# A helical minibinder against a Schistocerca cystatin-C-like protein

The starting design is an 86-residue minibinder that sets three helices against a cystatin-C-like protein from Schistocerca.

Target sequence: MKLVYFLAFLSLCISLNAHPVSEPTEVPPPGGLEDADVNDEAVKNAAAFAVGEIDKQQDSEYKLVLVEIISAQTQIVSGTMYYLELEIGESNCTKGIDVATTECIIQENSNNQICSVQVLEVQWVNILEASNINCVPKSESQKKKS

Starting design: NSERSRREYERRILELYSMINRKIFRKLKEMREEIPDTPQTREGFEMAFAIVERRAELIEQGSAANIPLIPMLLMQLKGVIQQIQQ

However plausible they look, the structures and binding effects described here are computed, not measured. Target residues are always labelled as such, and all others belong to the binder.

Helix 1 runs along the target's strands and loops. Tyr9 meets target Pro30, Tyr17 and Ile20 cover target Val77, Lys23 forms a salt bridge with target Glu129, and Lys27 lies against target Val125 and Ile127. From helix 2, Arg55 hydrogen-bonds to target Ser78. On helix 3, Leu74, Leu77, Lys78 and Ile81 gather around target Trp124. Each variant is compared with its parent, the best design so far.

## Around the target's Ser78 and Trp124 loops

Q: Could you tell me whether R55Y+L77Y is likely to hurt the interaction?

A: Yes, it is predicted to hurt. In the parent, Arg55 bonds to target Ser78 and Leu77 rests on target Trp124. Rigid tyrosine rings may fit these spaces poorly, but the variant cannot be placed reliably on the target, so its contacts are unknown.

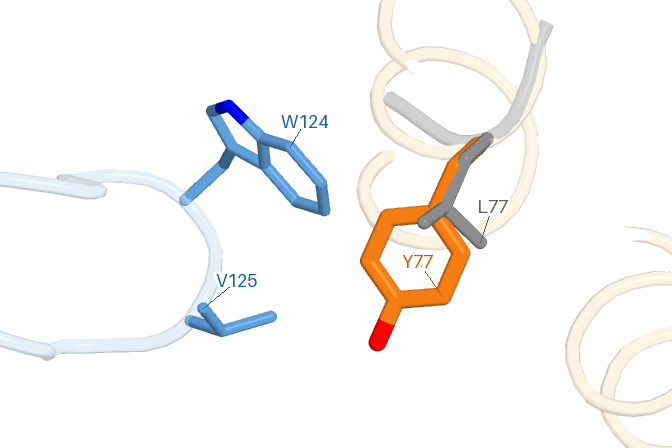
L77Y is overlaid on the parent's pose, with the old side chain gray, the new one orange, and target Trp124 and Val125 blue. Each close-up shows one of several predicted models, with close polar atoms joined by dashes; the text counts only contacts that most of the models share.

Q: Should I expect I24F+K27I to leave binding intact, or alter it?

A: Expect it to alter for the worse. Ile24 only grazes target Ser78, Trp124 and Ile127, while Lys27 lies along target Val125 and Ile127. No dependable pose emerges. Phenylalanine may crowd the loops, or branched isoleucine may lack the reach of lysine.

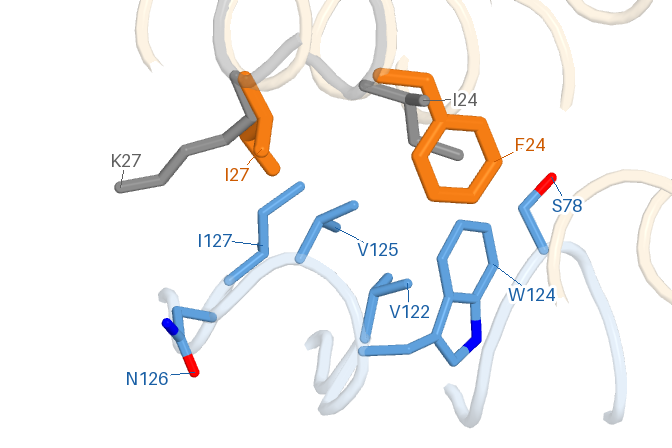
I24F+K27I is overlaid on the parent's pose near target Ser78, Trp124, Val125 and Ile127.

Q: What is the net effect of K27M+I67L on binding?

A: A predicted net loss. Methionine keeps a long chain at the position facing target Val125 and Ile127 but drops the charge, and leucine reshapes the side chain that meets target Pro30. The pose is uncertain, so contacts cannot explain the loss.

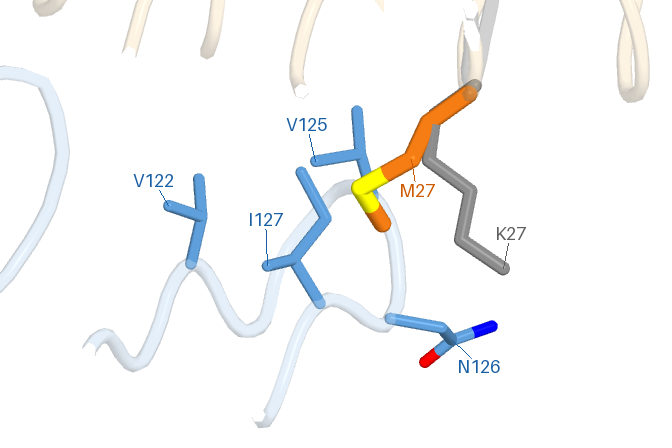
K27M is laid onto the parent's pose beside target Val122, Val125 and Ile127.

Q: Does K27Q+L77I improve binding?

A: No, modelled binding is worse, and the starting design remains the parent. Glutamine offers target Val125 and Ile127 a shorter, more polar stem than lysine does, and isoleucine moves the branch point of a side chain that touches target Trp124. Either could matter, but there is no reliable pose to judge from.

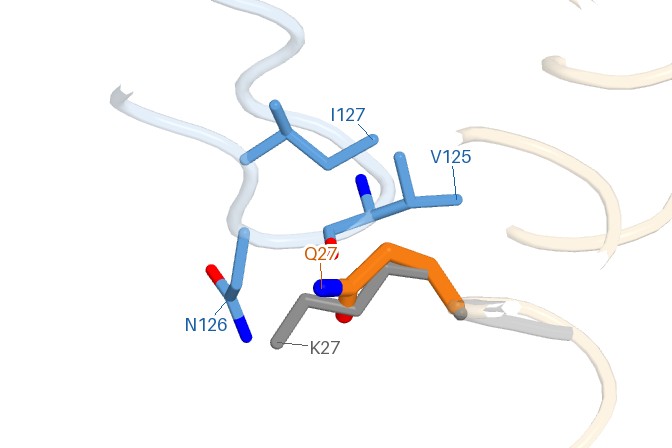
K27Q is laid onto the parent's pose beside target Val125, Asn126 and Ile127.

Q: True or false: Y17H+I81V would cost the binder some of its binding.

A: False; it gains a great deal in the prediction and becomes the parent. His17 keeps the contact that tyrosine makes with target Val77, while Val81 stays on target Trp124 and lets go of target Val125. The binder shifts, bringing Ile24 onto target Trp124. Smaller side chains may let the helices seat better, though neither change can be credited alone.

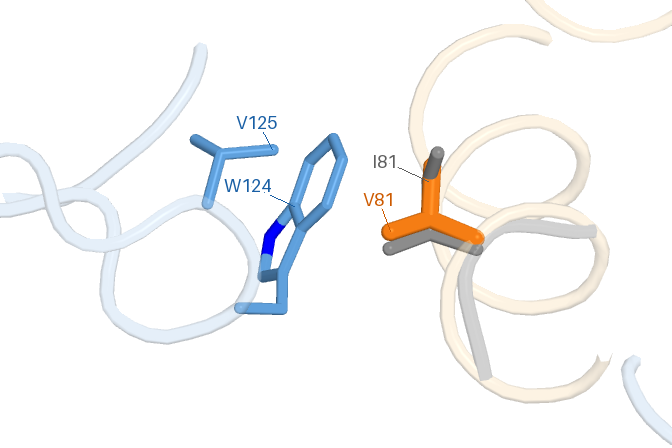
I81V appears beside target Trp124 and Val125, with the old binder laid onto the new pose.

## Helices 1 and 3 and the edges of the site

Q: Does the L69M+Q76M variant retain less affinity than the parent?

A: No, it is predicted to hold more, and both changes carry forward. Position 69 has no steady contact before or after. Gln76 has none in the parent either, but Met76 reaches target Phe9 as the pose shifts. A flexible, nonpolar methionine suits an aromatic ring, which may account for the gain.

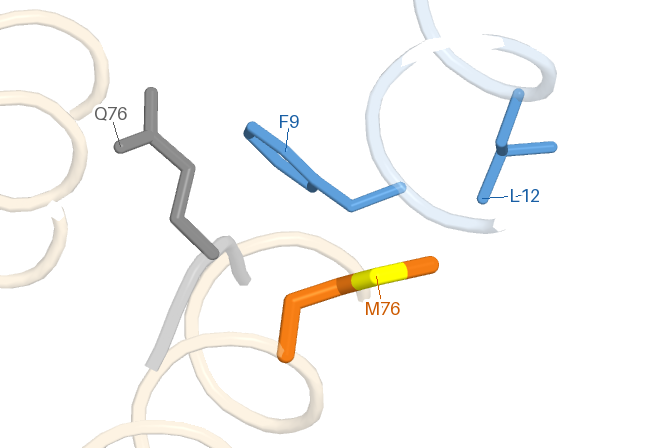
Q76M is shown with target Phe9 and Leu12.

Q: Could you let me know whether L16Y+K78R is likely to hurt the interaction?

A: Yes, the predicted harm is large. Leu16 touches target Gln75, whereas Tyr16 lies on target Val77, which Ile20 no longer reaches. Arg78 keeps lysine's contact with target Trp124 but not with target Ser78. The bulkier side chains may disturb the central packing, and new contacts with target Leu3 and Phe6 apparently do not compensate.

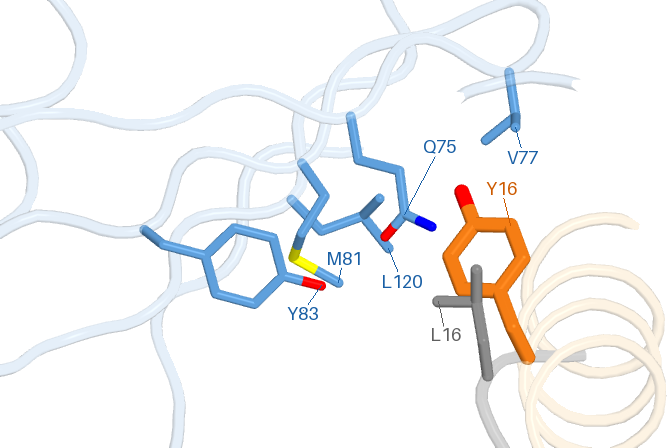
L16Y is shown among target Gln75, Val77, Met81, Tyr83 and Leu120.

Q: Should I expect Y9E+P71M to leave binding as it is, or alter it?

A: Expect it to alter for the better, making this the new parent. Tyr9's packing against target Pro29 and its hydrogen bond to the backbone of target Pro30 disappear. Glu9 merely brushes target Gly32, as Met71 does target Ile76 and Ser78.

In the shifted pose, His17 and Ile20 settle against target Ser78, and His17 hydrogen-bonds to it, although Met19 leaves target Leu120 and Leu74 leaves target Val77. The gain may come from this reseating, perhaps eased by removing a rigid proline from helix 3.

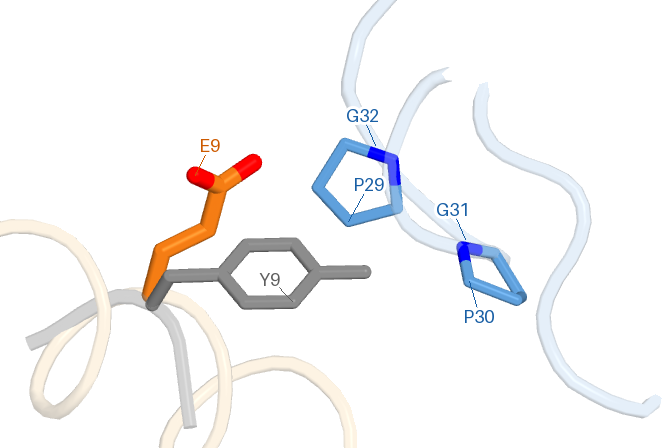
Y9E is shown beside target Pro29, Pro30, Gly31 and Gly32.

Q: What is the net effect on binding when the parent takes on I70N+K78L?

A: A large computed loss. Asn70 loses isoleucine's light touch on target Ser78, and Leu78 loses lysine's contact with target Trp124. Ala64 finds target Pro29 and Met75 finds target Trp124, but His17 and Ile20 come away from target Ser78. Lysine's long chain may lie along the tryptophan ring in a way that leucine cannot copy.

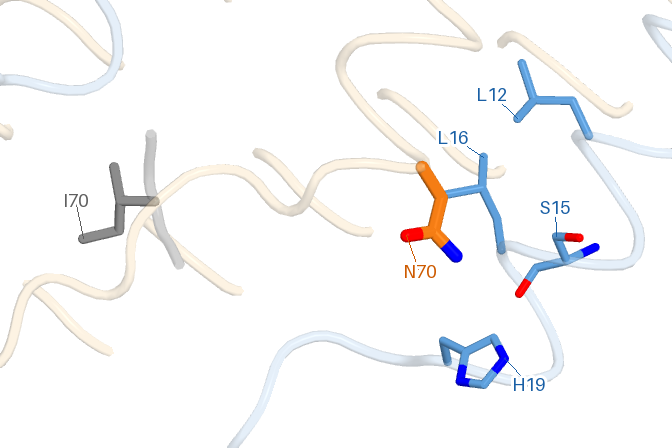
I70N appears with target Leu12, Ser15, Leu16 and His19, with the old binder laid onto the new pose.

## Helix 1 along target Gln75 to Ser78

Q: Does I13H+H17Y improve binding?

A: No, predicted binding is far worse. His13 trades isoleucine's packing against target Gly31 for hydrogen bonds to that residue's backbone and to target Gln75. Tyr17 keeps target Val77 but loses histidine's packing and hydrogen bond with target Ser78, from which Ile20 and Arg55 also part. The new bonds seem a poor exchange for the hold on that serine.

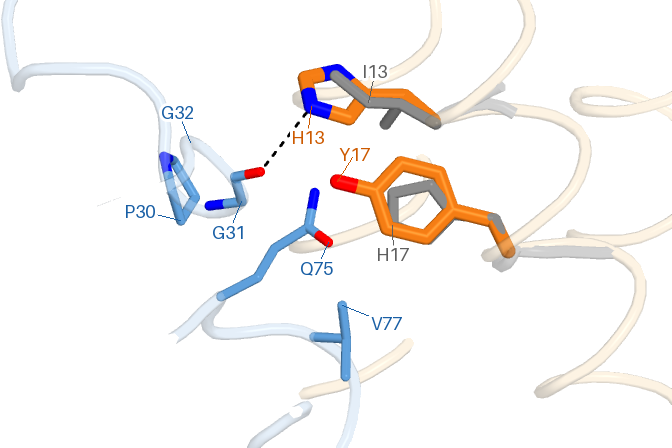
I13H+H17Y appears near target Gly31, Gln75 and Val77, with the old binder laid onto the new pose.

Q: True or false: L16I+I24K would cost the binder some of its binding.

A: True, and the predicted loss is large. In the parent, Leu16 covers target Gln75 and Val77, and Ile24 sits against target Trp124. The variant has no trustworthy pose, but burying a charge at position 24 could be costly, and isoleucine may fit position 16 less well.

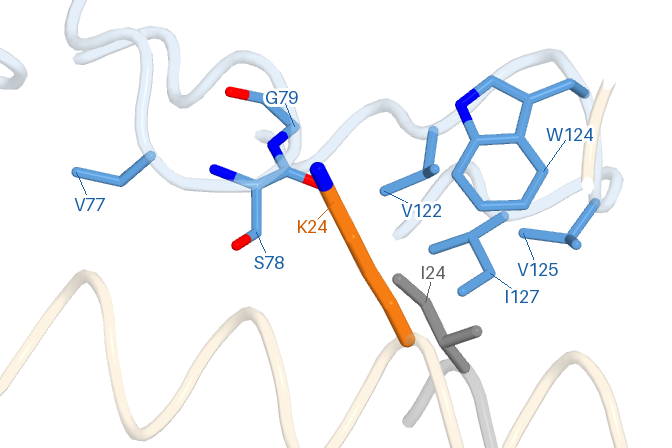
I24K is overlaid on the parent's pose among target Ser78, Val122, Trp124 and Ile127.

Q: Does the H17F+M71L variant retain less affinity than the parent?

A: Yes, its computed affinity is far lower. Phe17 still meets target Val77 but leaves target Ser78, and its ring has no nitrogen to form histidine's hydrogen bond. As the pose shifts, position 71 moves from grazing target Ile76 and Ser78 to resting on target Pro30. Together with the tyrosine variant, this suggests that position 17 suits a small polar ring, though it is never changed alone.

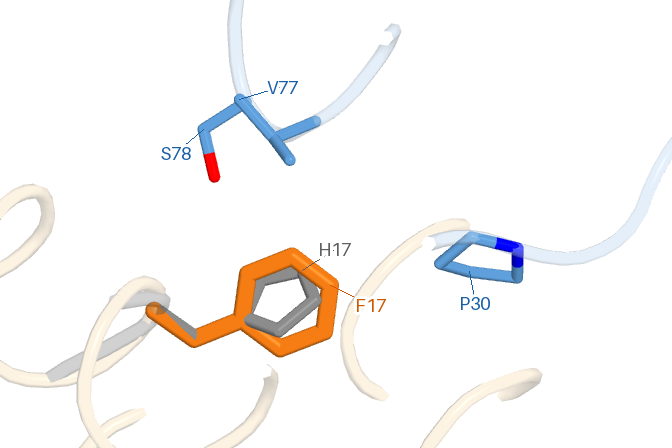
H17F appears with target Pro30, Val77 and Ser78, with the old binder laid onto the new pose.

## Helices 2 and 3 facing target Ser78

Q: Could you say whether R54E+L74G is likely to hurt the interaction?

A: Yes, it is expected to hurt badly. Position 54 has no steady target contact with either charge. Leu74 spans target Ser78 and Trp124, whereas glycine hardly reaches the tryptophan. The binder shifts and picks up contacts elsewhere, but His17 and Ile20 lose target Ser78. Glycine probably leaves a gap and may also loosen the helix.

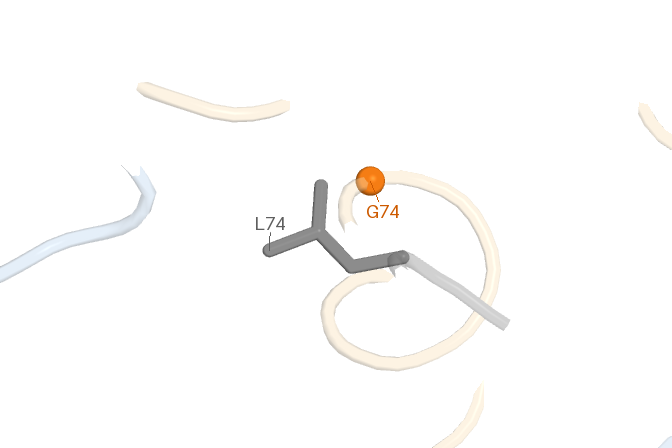
L74G is shown with the old binder laid onto the new pose and no target residue near enough to draw.

Q: Should I expect R55Q+L74G to leave binding intact, or alter it?

A: Expect it to alter for the worse. Gln55 preserves arginine's hydrogen bond to target Ser78, yet Gly74 only skims target Ser78 and Trp124, and His17 and Ile20 again lose the serine. The recurring pattern points to the missing leucine.

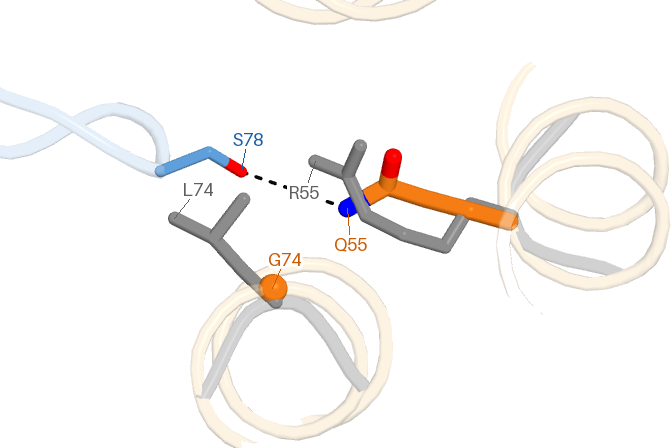
R55Q+L74G appears beside target Ser78, with the old binder laid onto the new pose.

Q: What is the net effect of R55T+L74A on binding?

A: A modelled net loss. Thr55, probably too short, loses the hydrogen bond to target Ser78. Ala74 still touches that serine but not target Trp124. His17 also stops packing against target Ser78, while Leu16 gains target Met81. Alanine suits a helix but appears too small to bridge both loops.

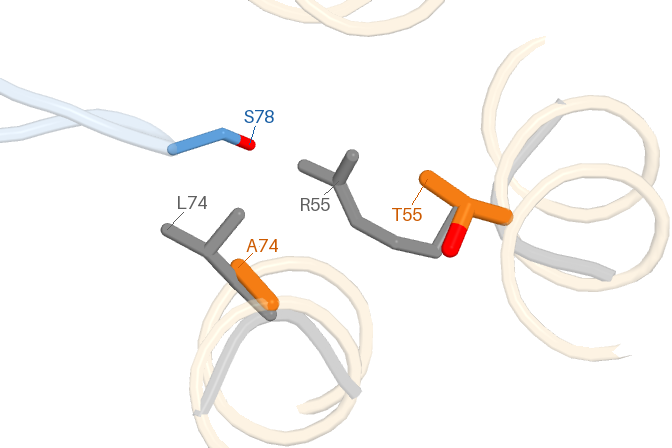
R55T+L74A appears beside target Ser78, with the old binder laid onto the new pose.

## The target's strands and Trp124

Q: Does K27N+K78F improve binding?

A: No, it is predicted to make binding far worse. The parent's Lys27 rests on target Ile127 and its Lys78 on target Trp124. Asparagine may be too short and phenylalanine too rigid to stand in for them, though no reliable pose is available to confirm it.

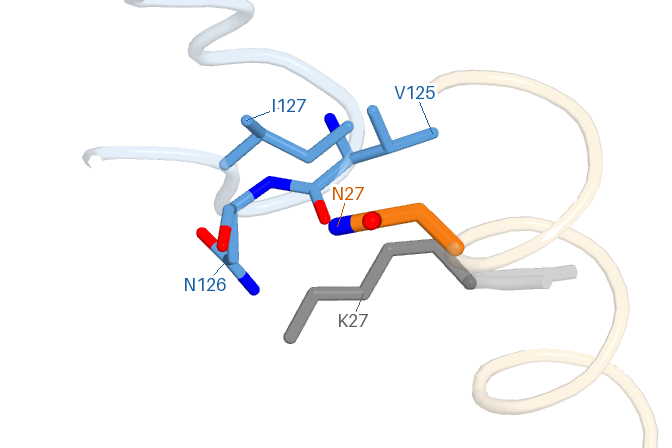
K27N is overlaid on the parent's pose near target Val125, Asn126 and Ile127.

Q: True or false: L16E+K78I would cost the binder some of its binding.

A: True; predicted binding falls steeply, and the parent stays. Glutamate puts a charge where Leu16 covers target Gln75 and Val77, and isoleucine shortens the side chain that lies on target Trp124. Both are plausible causes, but the variant's placement is too uncertain to tell.

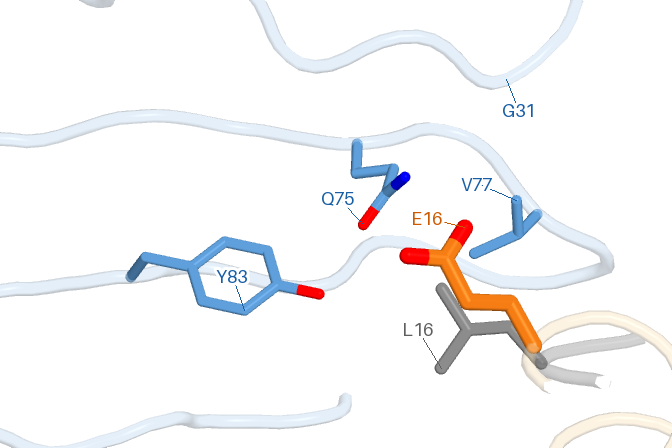
L16E is overlaid on the parent's pose near target Gly31, Gln75, Val77 and Tyr83.

## The whole interface

The best design overall carries Y9E+Y17H+L69M+P71M+Q76M+I81V. It is predicted to bind far better than the start, with a confidently modelled interface.

Final design: NSERSRREEERRILELHSMINRKIFRKLKEMREEIPDTPQTREGFEMAFAIVERRAELIEQGSAANIPMIMMLLMMLKGVVQQIQQ

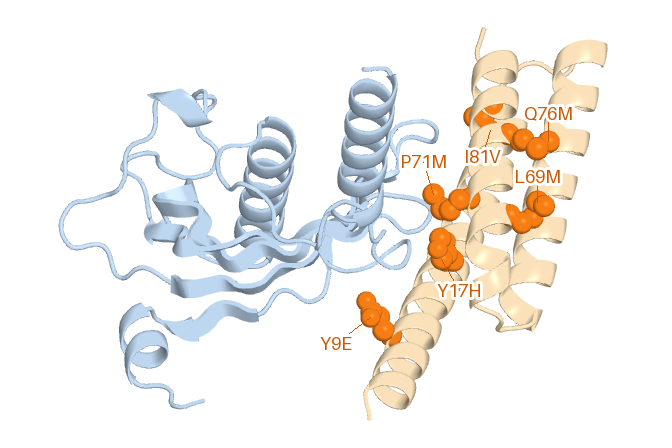
The final complex shows the target in pale blue and the binder in pale orange, with side chains that differ from the start as orange spheres.

The predictions favor a binder that grips target Val77, Ser78 and Trp124 together. Because the changes come in pairs, the preference at any one position is an inference.

Around target Val77 and Ser78, they favor nonpolar Leu16 and Ile20, a compact hydrogen-bonding histidine at 17, and a long hydrogen-bond donor such as Arg55. Leu74 bridges to target Trp124, which is enclosed by aliphatic Ile24, Leu77 and Val81 and the long chain of Lys78. At the margins, Ile13 covers target Gly31, Lys23 pairs with target Glu129, and Lys27 lies on target Ile127.

The predictions argue against larger rings at 17, glycine or alanine at 74, charged or aromatic side chains at 16 and 24, and the replacements tried for Lys27, Leu77 and Lys78. They also disfavor extra contacts at the edges that come at the expense of the hold on target Ser78.